A leucine on a strand of CTP synthetase sits at the centre of the site, where both the first helix and the last strand of a 77-residue minibinder rest against it.

Target sequence: MTSTDADTAETNPTNARVIVTGPDEHGLAAELEDRGATVSRIPEIVNSETLAEAGIESAAILVLTDLGEASAIPVAKEHNPDVRAVSYSRQSLPEYAKAQADLAIDPDLLSADVVAEELLG

Starting binder: MNLFFEALFMLRKQKNLKLNEPVTLNAKGREFIAYLRRDKNGRPYLEVIDVETGETRYYYVEDGVIVVAREVEPVAQ

Co-folded model of the target and the binder:
Amino acid sequence: MTSTDADTAETNPTNARVIVTGPDEHGLAAELEDRGATVSRIPEIVNSETLAEAGIESAAILVLTDLGEASAIPVAKEHNPDVRAVSYSRQSLPEYAKAQADLAIDPDLLSADVVAEELLG
Amino acid sequence: MNLFFEALFMLRKQKNLKLNEPVTLNAKGREFIAYLRRDKNGRPYLEVIDVETGETRYYYVEDGVIVVAREVEPVAQ
């Protein structure tokens, strides 16, 4: 969605909320924070409660780095059908998550600094 | 968000993509053309073109998921 607050954009206080689950092994959460995104981390257990506490209802992007927790994708989409689910992992998405995942990014091919720039623009 | 990524999110929702036929997308006011193609090994990928600049990016598709990899232009079938 849009921000209508162009006049006061000395900082961008309406930058998208990004939830990053799993370890930040490649530094994507850090790069997103460096670029001004509001980043919420769920480093451990991802479920309906921890997603809600991280702000899933208003998140633009959900990033997963540990695809053993890929069940987070359908749960997140129940809370926020518009959230964009992005995996950033060498792992393959399990079959049950593929229908709802939006993008899969290979960290060996696209570094975290590039991905953060592409996601935040 | 980068407009190529916007176009990818839109393409993820597209139905009935046909091999080598163009799909026109409007990502936040910028026009893109996308093609579903196969490389010489039969692997599907998306060729996505920013109509205004001609900039072209390539994204493999694996099991219905768009894999964002930078780079190497596939050799088309």

That residue is target Leu103, and around it gather the binder's Phe5, Leu8, Phe9, Ile66 and Val68. Nearby, binder Glu6, Arg57 and Asp63 form salt bridges with target Arg84, Glu118 and Lys98, respectively. Below, residues numbered above 77 are the target's, and the rest are the binder's unless marked.

All structures and effects on binding are computational predictions, not measurements. Each mutant is made from and compared with the template, the best design so far.

## Mutant 1

Due to Glu6Gly + Leu8Phe, the predicted interaction is undermined. No reliable pose emerges. Glycine cannot keep Glu6's salt bridge to target Arg84 and may loosen the helix, while phenylalanine may crowd Leu103.

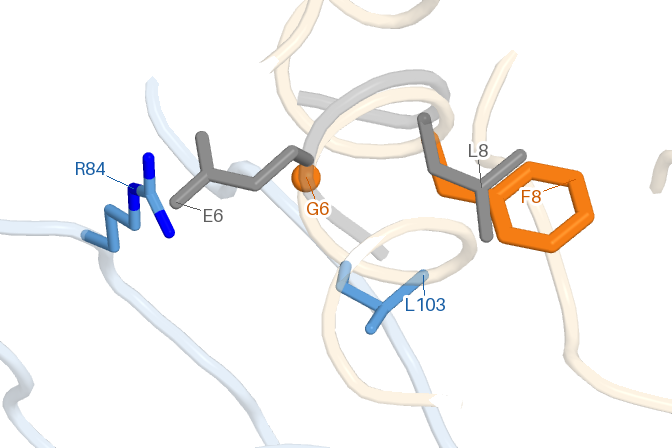
Leu8Phe and Glu6Gly beside target Arg84 and Leu103, with old side chains gray, new ones orange and target residues blue. In every panel, a dashed line is a polar contact in that particular model; the description keeps to bonds found in a majority of the models.

## Mutant 2

The Leu8Tyr + Lys13Ile mutant shows reduced predicted binding. Its placement is also uncertain. Leu8 lies against target Leu103 in the template, whereas Lys13 has no steady partner, so an aromatic ring at position 8 is again a suspect, though never tested alone.

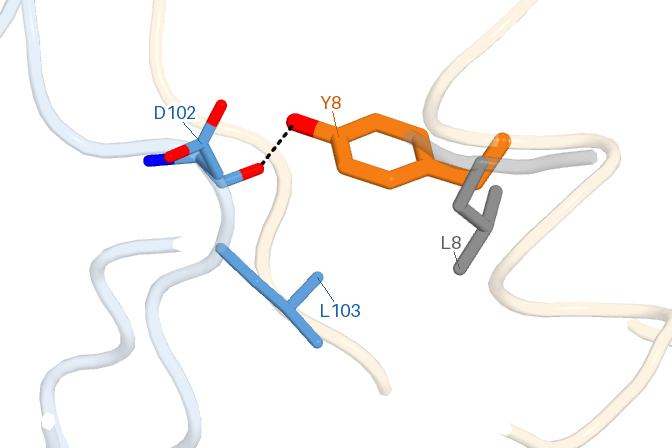
Leu8Tyr beside target Asp102 and Leu103.

## Mutant 3

Of the template and Phe9Tyr + Val67Ile, neither is predicted to bind better, so the template stays. Tyr9 keeps the ring's contacts with target Arg84, Asp102 and Leu103 but loses Val86. Either residue at 67 only grazes Ala104.

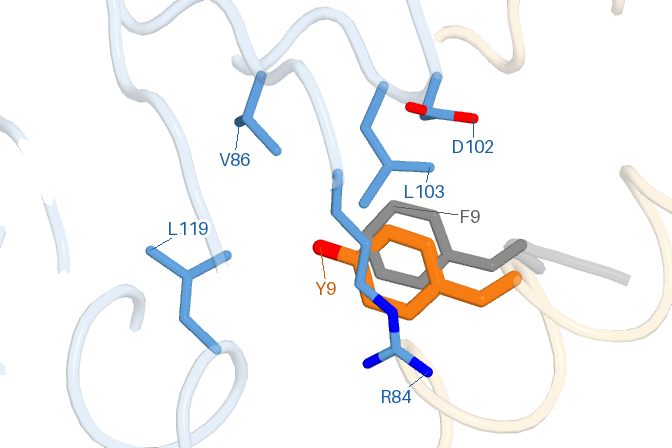
Phe9Tyr among target Arg84, Val86, Asp102, Leu103 and Leu119.

## Mutant 4

With Phe5Tyr + Asp63Tyr, the modelled interaction is essentially undisturbed, and neither mutation is kept. Tyr5 covers target Leu103, Glu118 and Leu119 as phenylalanine does. Tyr63 gives up the salt bridge to Lys98 but still leans on that lysine.

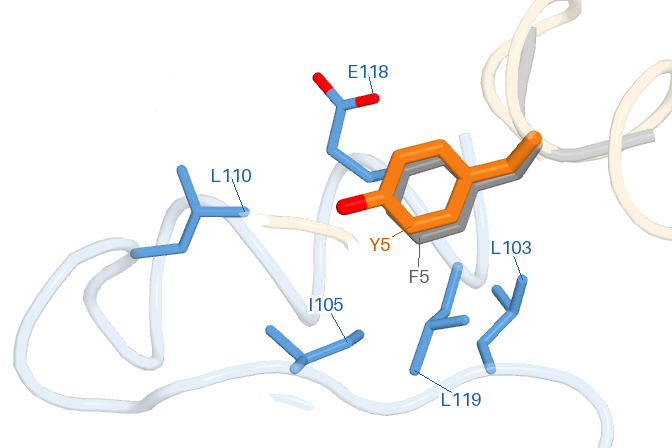
Phe5Tyr among target Leu103, Ile105, Leu110, Glu118 and Leu119.

## Mutant 5

The Glu6Asp + Phe9Leu mutant shows weaker computed binding. No dependable pose is available to inspect. Aspartate may be too short to reach target Arg84, and leucine too small to span Arg84, Val86, Asp102 and Leu103 as the ring does.

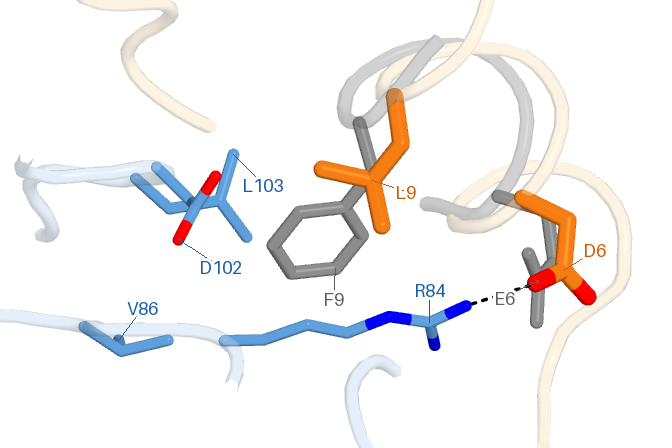
Phe9Leu and Glu6Asp beside target Arg84, Val86, Asp102 and Leu103.

## Mutant 6

Between the template and Arg12Lys + Pro44Glu, the mutant is by far the better predicted binder and becomes the template. Lys12 retains hydrogen bonds to the target backbone at Ala99 and Ala101 but drops the one at Lys98. Elsewhere, Phe9 reaches Leu119, Lys28 bonds to the Gly121 backbone, and Ile66 gains a backbone hydrogen bond with Asp102.

Position 44 has no steady target contact before or after. Replacing a proline may regularize its strand, but the credit cannot be divided between the mutations.

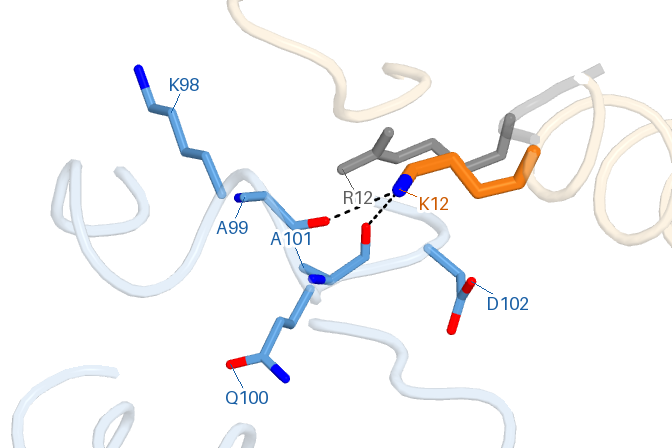
Arg12Lys beside the target stretch from Lys98 to Asp102.

## Mutant 7

Arg57Lys undermines the predicted interaction. The salt bridge to target Glu118 disappears, and lysine finds no lasting partner. The charge is unchanged, so arginine's reach and broad guanidinium group probably matter.

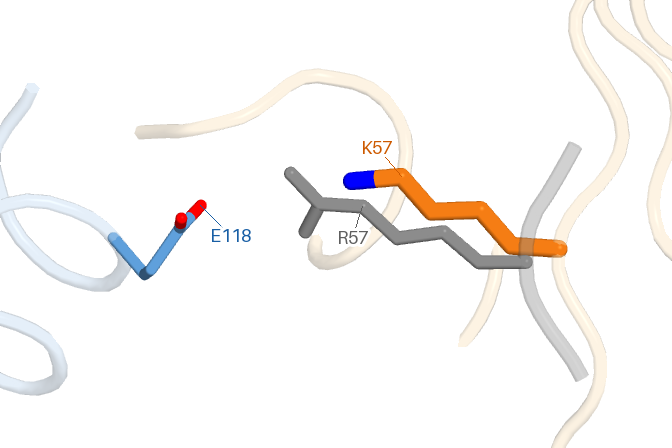
Arg57Lys beside target Glu118.

## Mutant 8

The Val65His mutant shows reduced binding in the prediction. Valine nestles among target Lys98, Ala101, Leu103 and Ala104, while histidine keeps only Lys98, and neighbouring Ile66 loses its backbone bond with Asp102. A larger, polar ring seems to fit poorly where the strands meet.

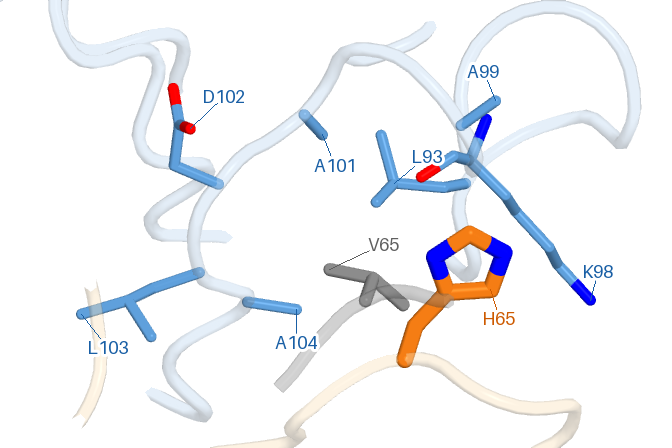
Val65His among target residues including Leu93, Lys98, Ala101, Leu103 and Ala104.

## Mutant 9

Set against Phe9Val + Ile66Arg, the template is expected to bind better. Val9 no longer reaches target Arg84, Val86 or Leu119. Arg66 touches Ala104 but loses isoleucine's contact with Leu103 and its backbone bonds with Asp102 and Ala104. The binder shifts, plausibly because hydrophobic packing and strand pairing suffer together.

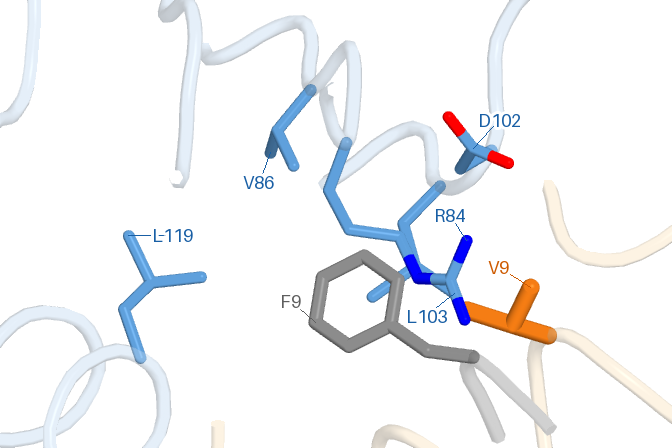
Phe9Val among target Arg84, Val86, Asp102, Leu103 and Leu119.

## Mutant 10

Due to Arg70His, the computed interaction is weakened. Both side chains merely brush target Leu109, so local contacts do not explain the result. The binder moves, losing contacts that include Phe9 with Leu119 and Val65 with Ala101.

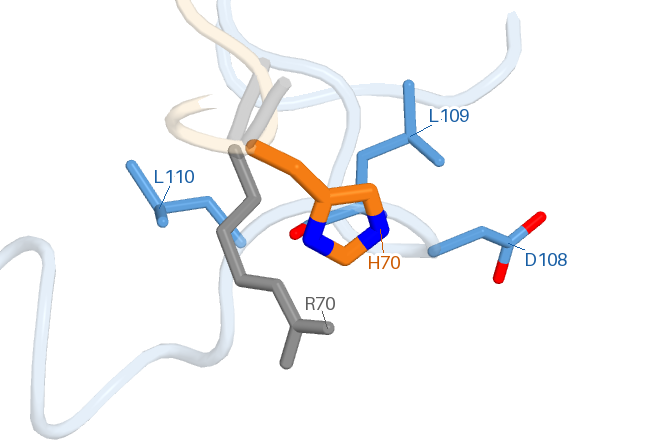
Arg70His near target Asp108, Leu109 and Leu110.

## Mutant 11

The Met1Ser mutant shows improved predicted binding and becomes the template. Methionine only grazes target Gly121, and serine only grazes Glu118. Next door, Asn2 trades its contacts with Glu118 for one with Glu117, and Arg70 settles against Leu109. These small rearrangements offer no clear cause.

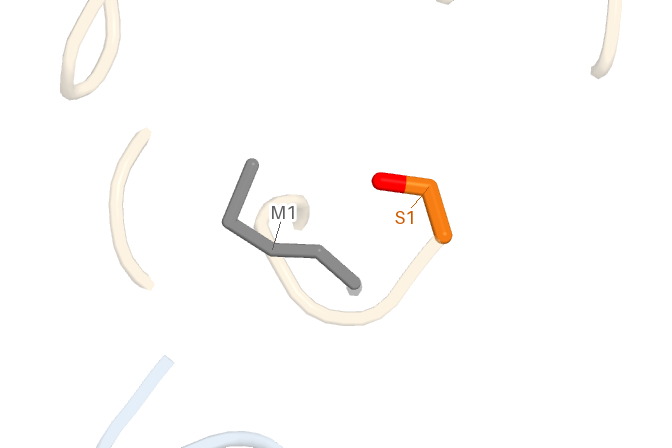
Met1Ser, with the old binder laid onto the new pose and no target residue near enough to draw.

## Mutant 12

Of the template and Glu62Tyr, the template is much the better predicted binder. Glu62 lies at the fringe of target Lys98, and tyrosine makes no steady contact. Val65 slips off Ala101 and Leu103, and a salt bridge that Lys13 now makes with Asp82 is lost. The glutamate may help through longer-range attraction to Lys98.

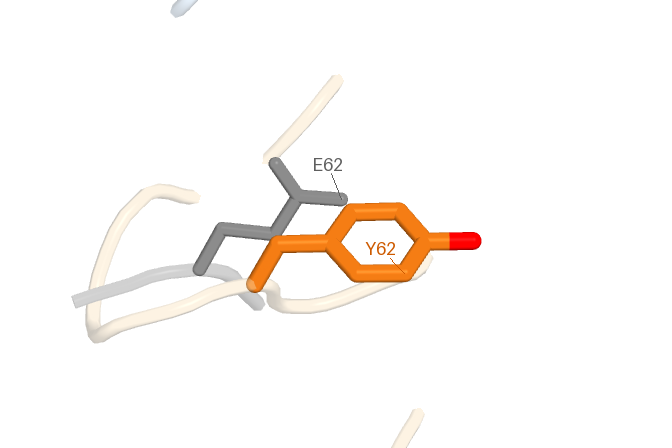
Glu62Tyr, with no target residue near enough to draw.

## Mutant 13

With Val67Ile + Val68Ile, the modelled interaction is severely undermined. Ile68 keeps the backbone bond with target Ala104 and the contact with Ile105, but exchanges Leu103 for Leu110. Val67Ile still hardly meets Ala104 and is tolerated in mutant 3, so extra bulk at 68 is the likelier cause, though not isolated.

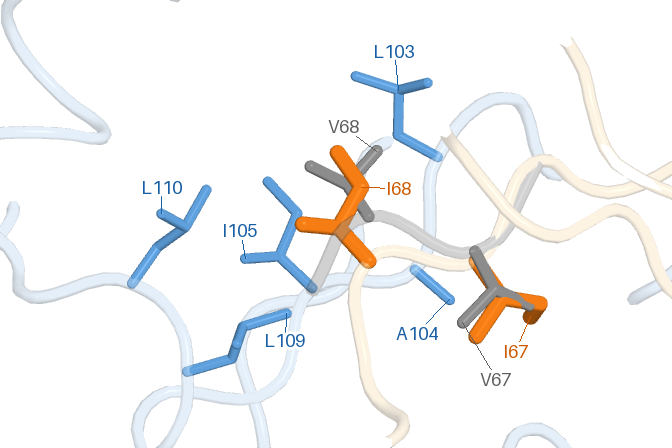
Val68Ile and Val67Ile beside target Leu103, Ala104, Ile105, Leu109 and Leu110.

## Mutant 14

The Lys12Arg + Arg57Tyr mutant shows sharply reduced predicted binding. Arg12 adds hydrogen bonds to the target backbone at Lys98 and Ala99, yet Tyr57 forfeits the Glu118 salt bridge and Lys13 parts from Asp82. The loss at 57 echoes mutant 7, although either mutation may contribute.

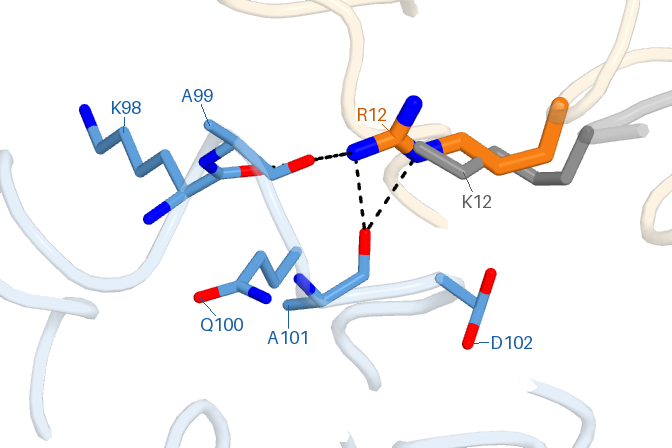
Lys12Arg beside the target stretch from Lys98 to Asp102.

## Mutant 15

Compared with Lys13Ile, the template is predicted to bind far better. Isoleucine cannot form lysine's salt bridge to target Asp82 and makes no steady contact in its place. This single mutation suggests that the charge pair matters in the current pose.

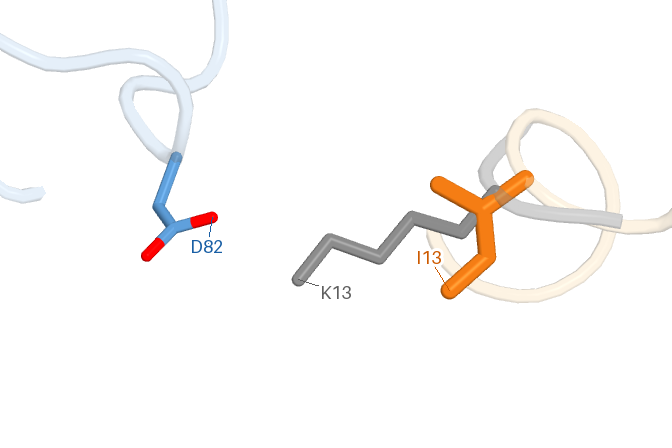
Lys13Ile beside target Asp82.

## Mutant 16

Due to Asp63Gln + Ala69Gly, the predicted interaction is reinforced, and both mutations enter the template. Asp63 pairs with target Lys98 but sits close to the like charge of Glu95. Neutral glutamine rests against both and hydrogen bonds to Lys98, which plausibly relieves repulsion. Gly69 largely gives up alanine's contact with Leu109, and its share in the outcome is unknown.

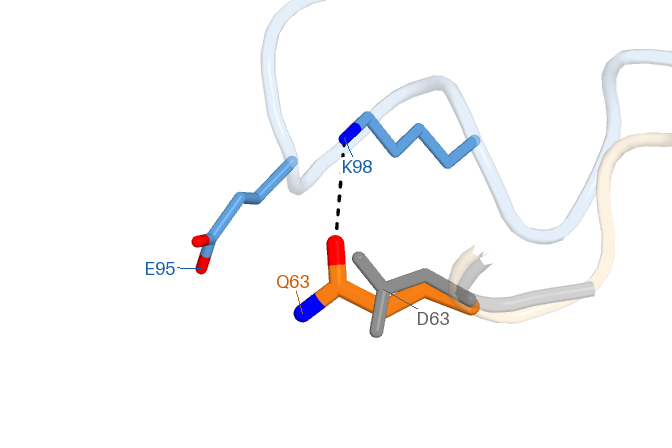
Asp63Gln beside target Glu95 and Lys98.

## Mutant 17

The Glu6Tyr + Lys28Phe mutant shows much weaker computed binding. Tyr6 touches target Arg84 without a salt bridge, while position 28 leaves Gly121 for target Thr11. Every replacement of Glu6 accompanies a predicted loss, though always alongside another mutation.

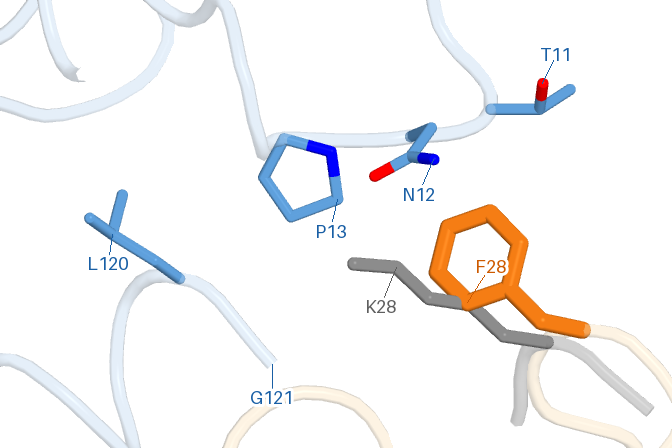
Lys28Phe near target Thr11, Asn12, Pro13, Leu120 and Gly121.

## Mutant 18

Between the template and Leu46Val + Tyr58Arg, the prediction favors neither, and the template stays. Neither strand position steadily contacts the target before or after, which probably explains the tolerance.

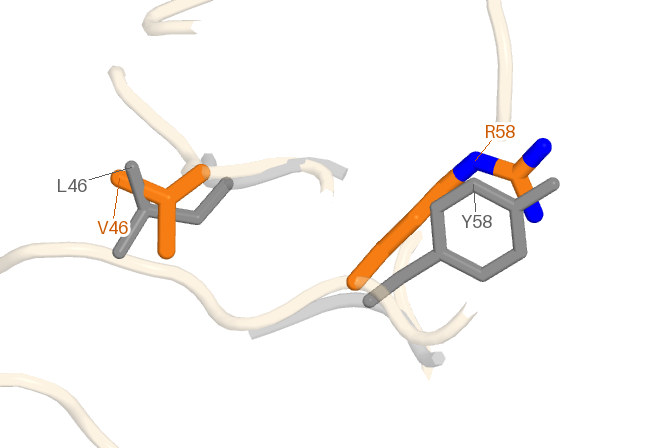
Leu46Val and Tyr58Arg, with no target residue near enough to draw.

## Mutant 19

Glu62His + Val65Asn greatly undermines the modelled interaction. Asn65 keeps target Lys98 but loses Leu93, Ala101, Leu103 and Ala104, and Ile66 loses its backbone bond with Asp102, much as with the polar replacement in mutant 8. His62 still skims Lys98 but lacks the negative charge, which may add to the cost.

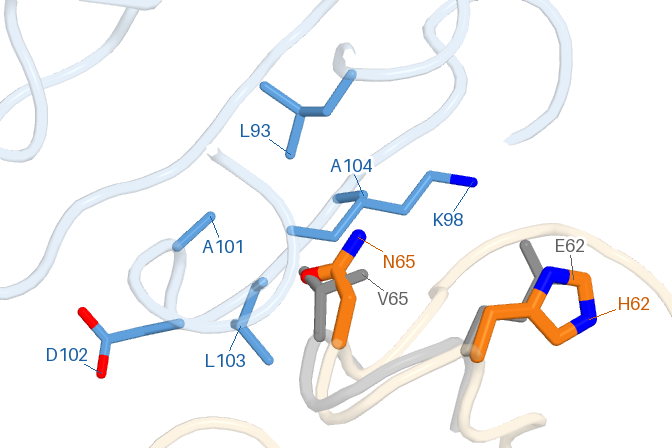
Val65Asn and Glu62His near target Leu93, Lys98 and Ala101 to Ala104.

## The resulting design

The best design is mutant 16, which carries Met1Ser + Arg12Lys + Pro44Glu + Asp63Gln + Ala69Gly and is predicted to bind far better than the start.

Final binder: SNLFFEALFMLKKQKNLKLNEPVTLNAKGREFIAYLRRDKNGREYLEVIDVETGETRYYYVEQGVIVVGREVEPVAQ

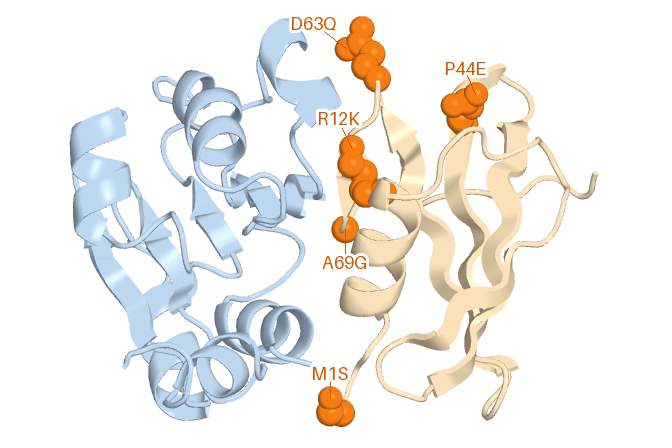
The whole final complex, with the target pale blue, the binder pale orange and side chains that differ from the start as orange spheres.

The predictions favor a binder that surrounds target Leu103 with closely fitted hydrophobic side chains. On the helix, that means aromatic rings at 5 and 9, where tyrosine appears tolerated, and leucine at 8. On the strand, it means valine at 65 and 68 and isoleucine at 66, with the backbone paired to target Asp102 and Ala104.

Around this core, they favor Glu6 facing target Arg84, Arg57 facing Glu118, and Glu62 near Lys98. Lys13 is also preferred, although its bridge to Asp82 is not a steady feature of every model. Lysine at 12, against the target backbone, and neutral glutamine at 63, beside Glu95 and Lys98, each come with a predicted gain when paired with Glu44 and Gly69, respectively. Serine is preferred to methionine at position 1.

The predictions argue against polar residues at 65, histidine at 70, and removing Arg57 or the charges at 13 and 62. With less certainty, because the mutations come in pairs, they also disfavor extra bulk at 8 or 68, smaller side chains at 9 and arginine at 66.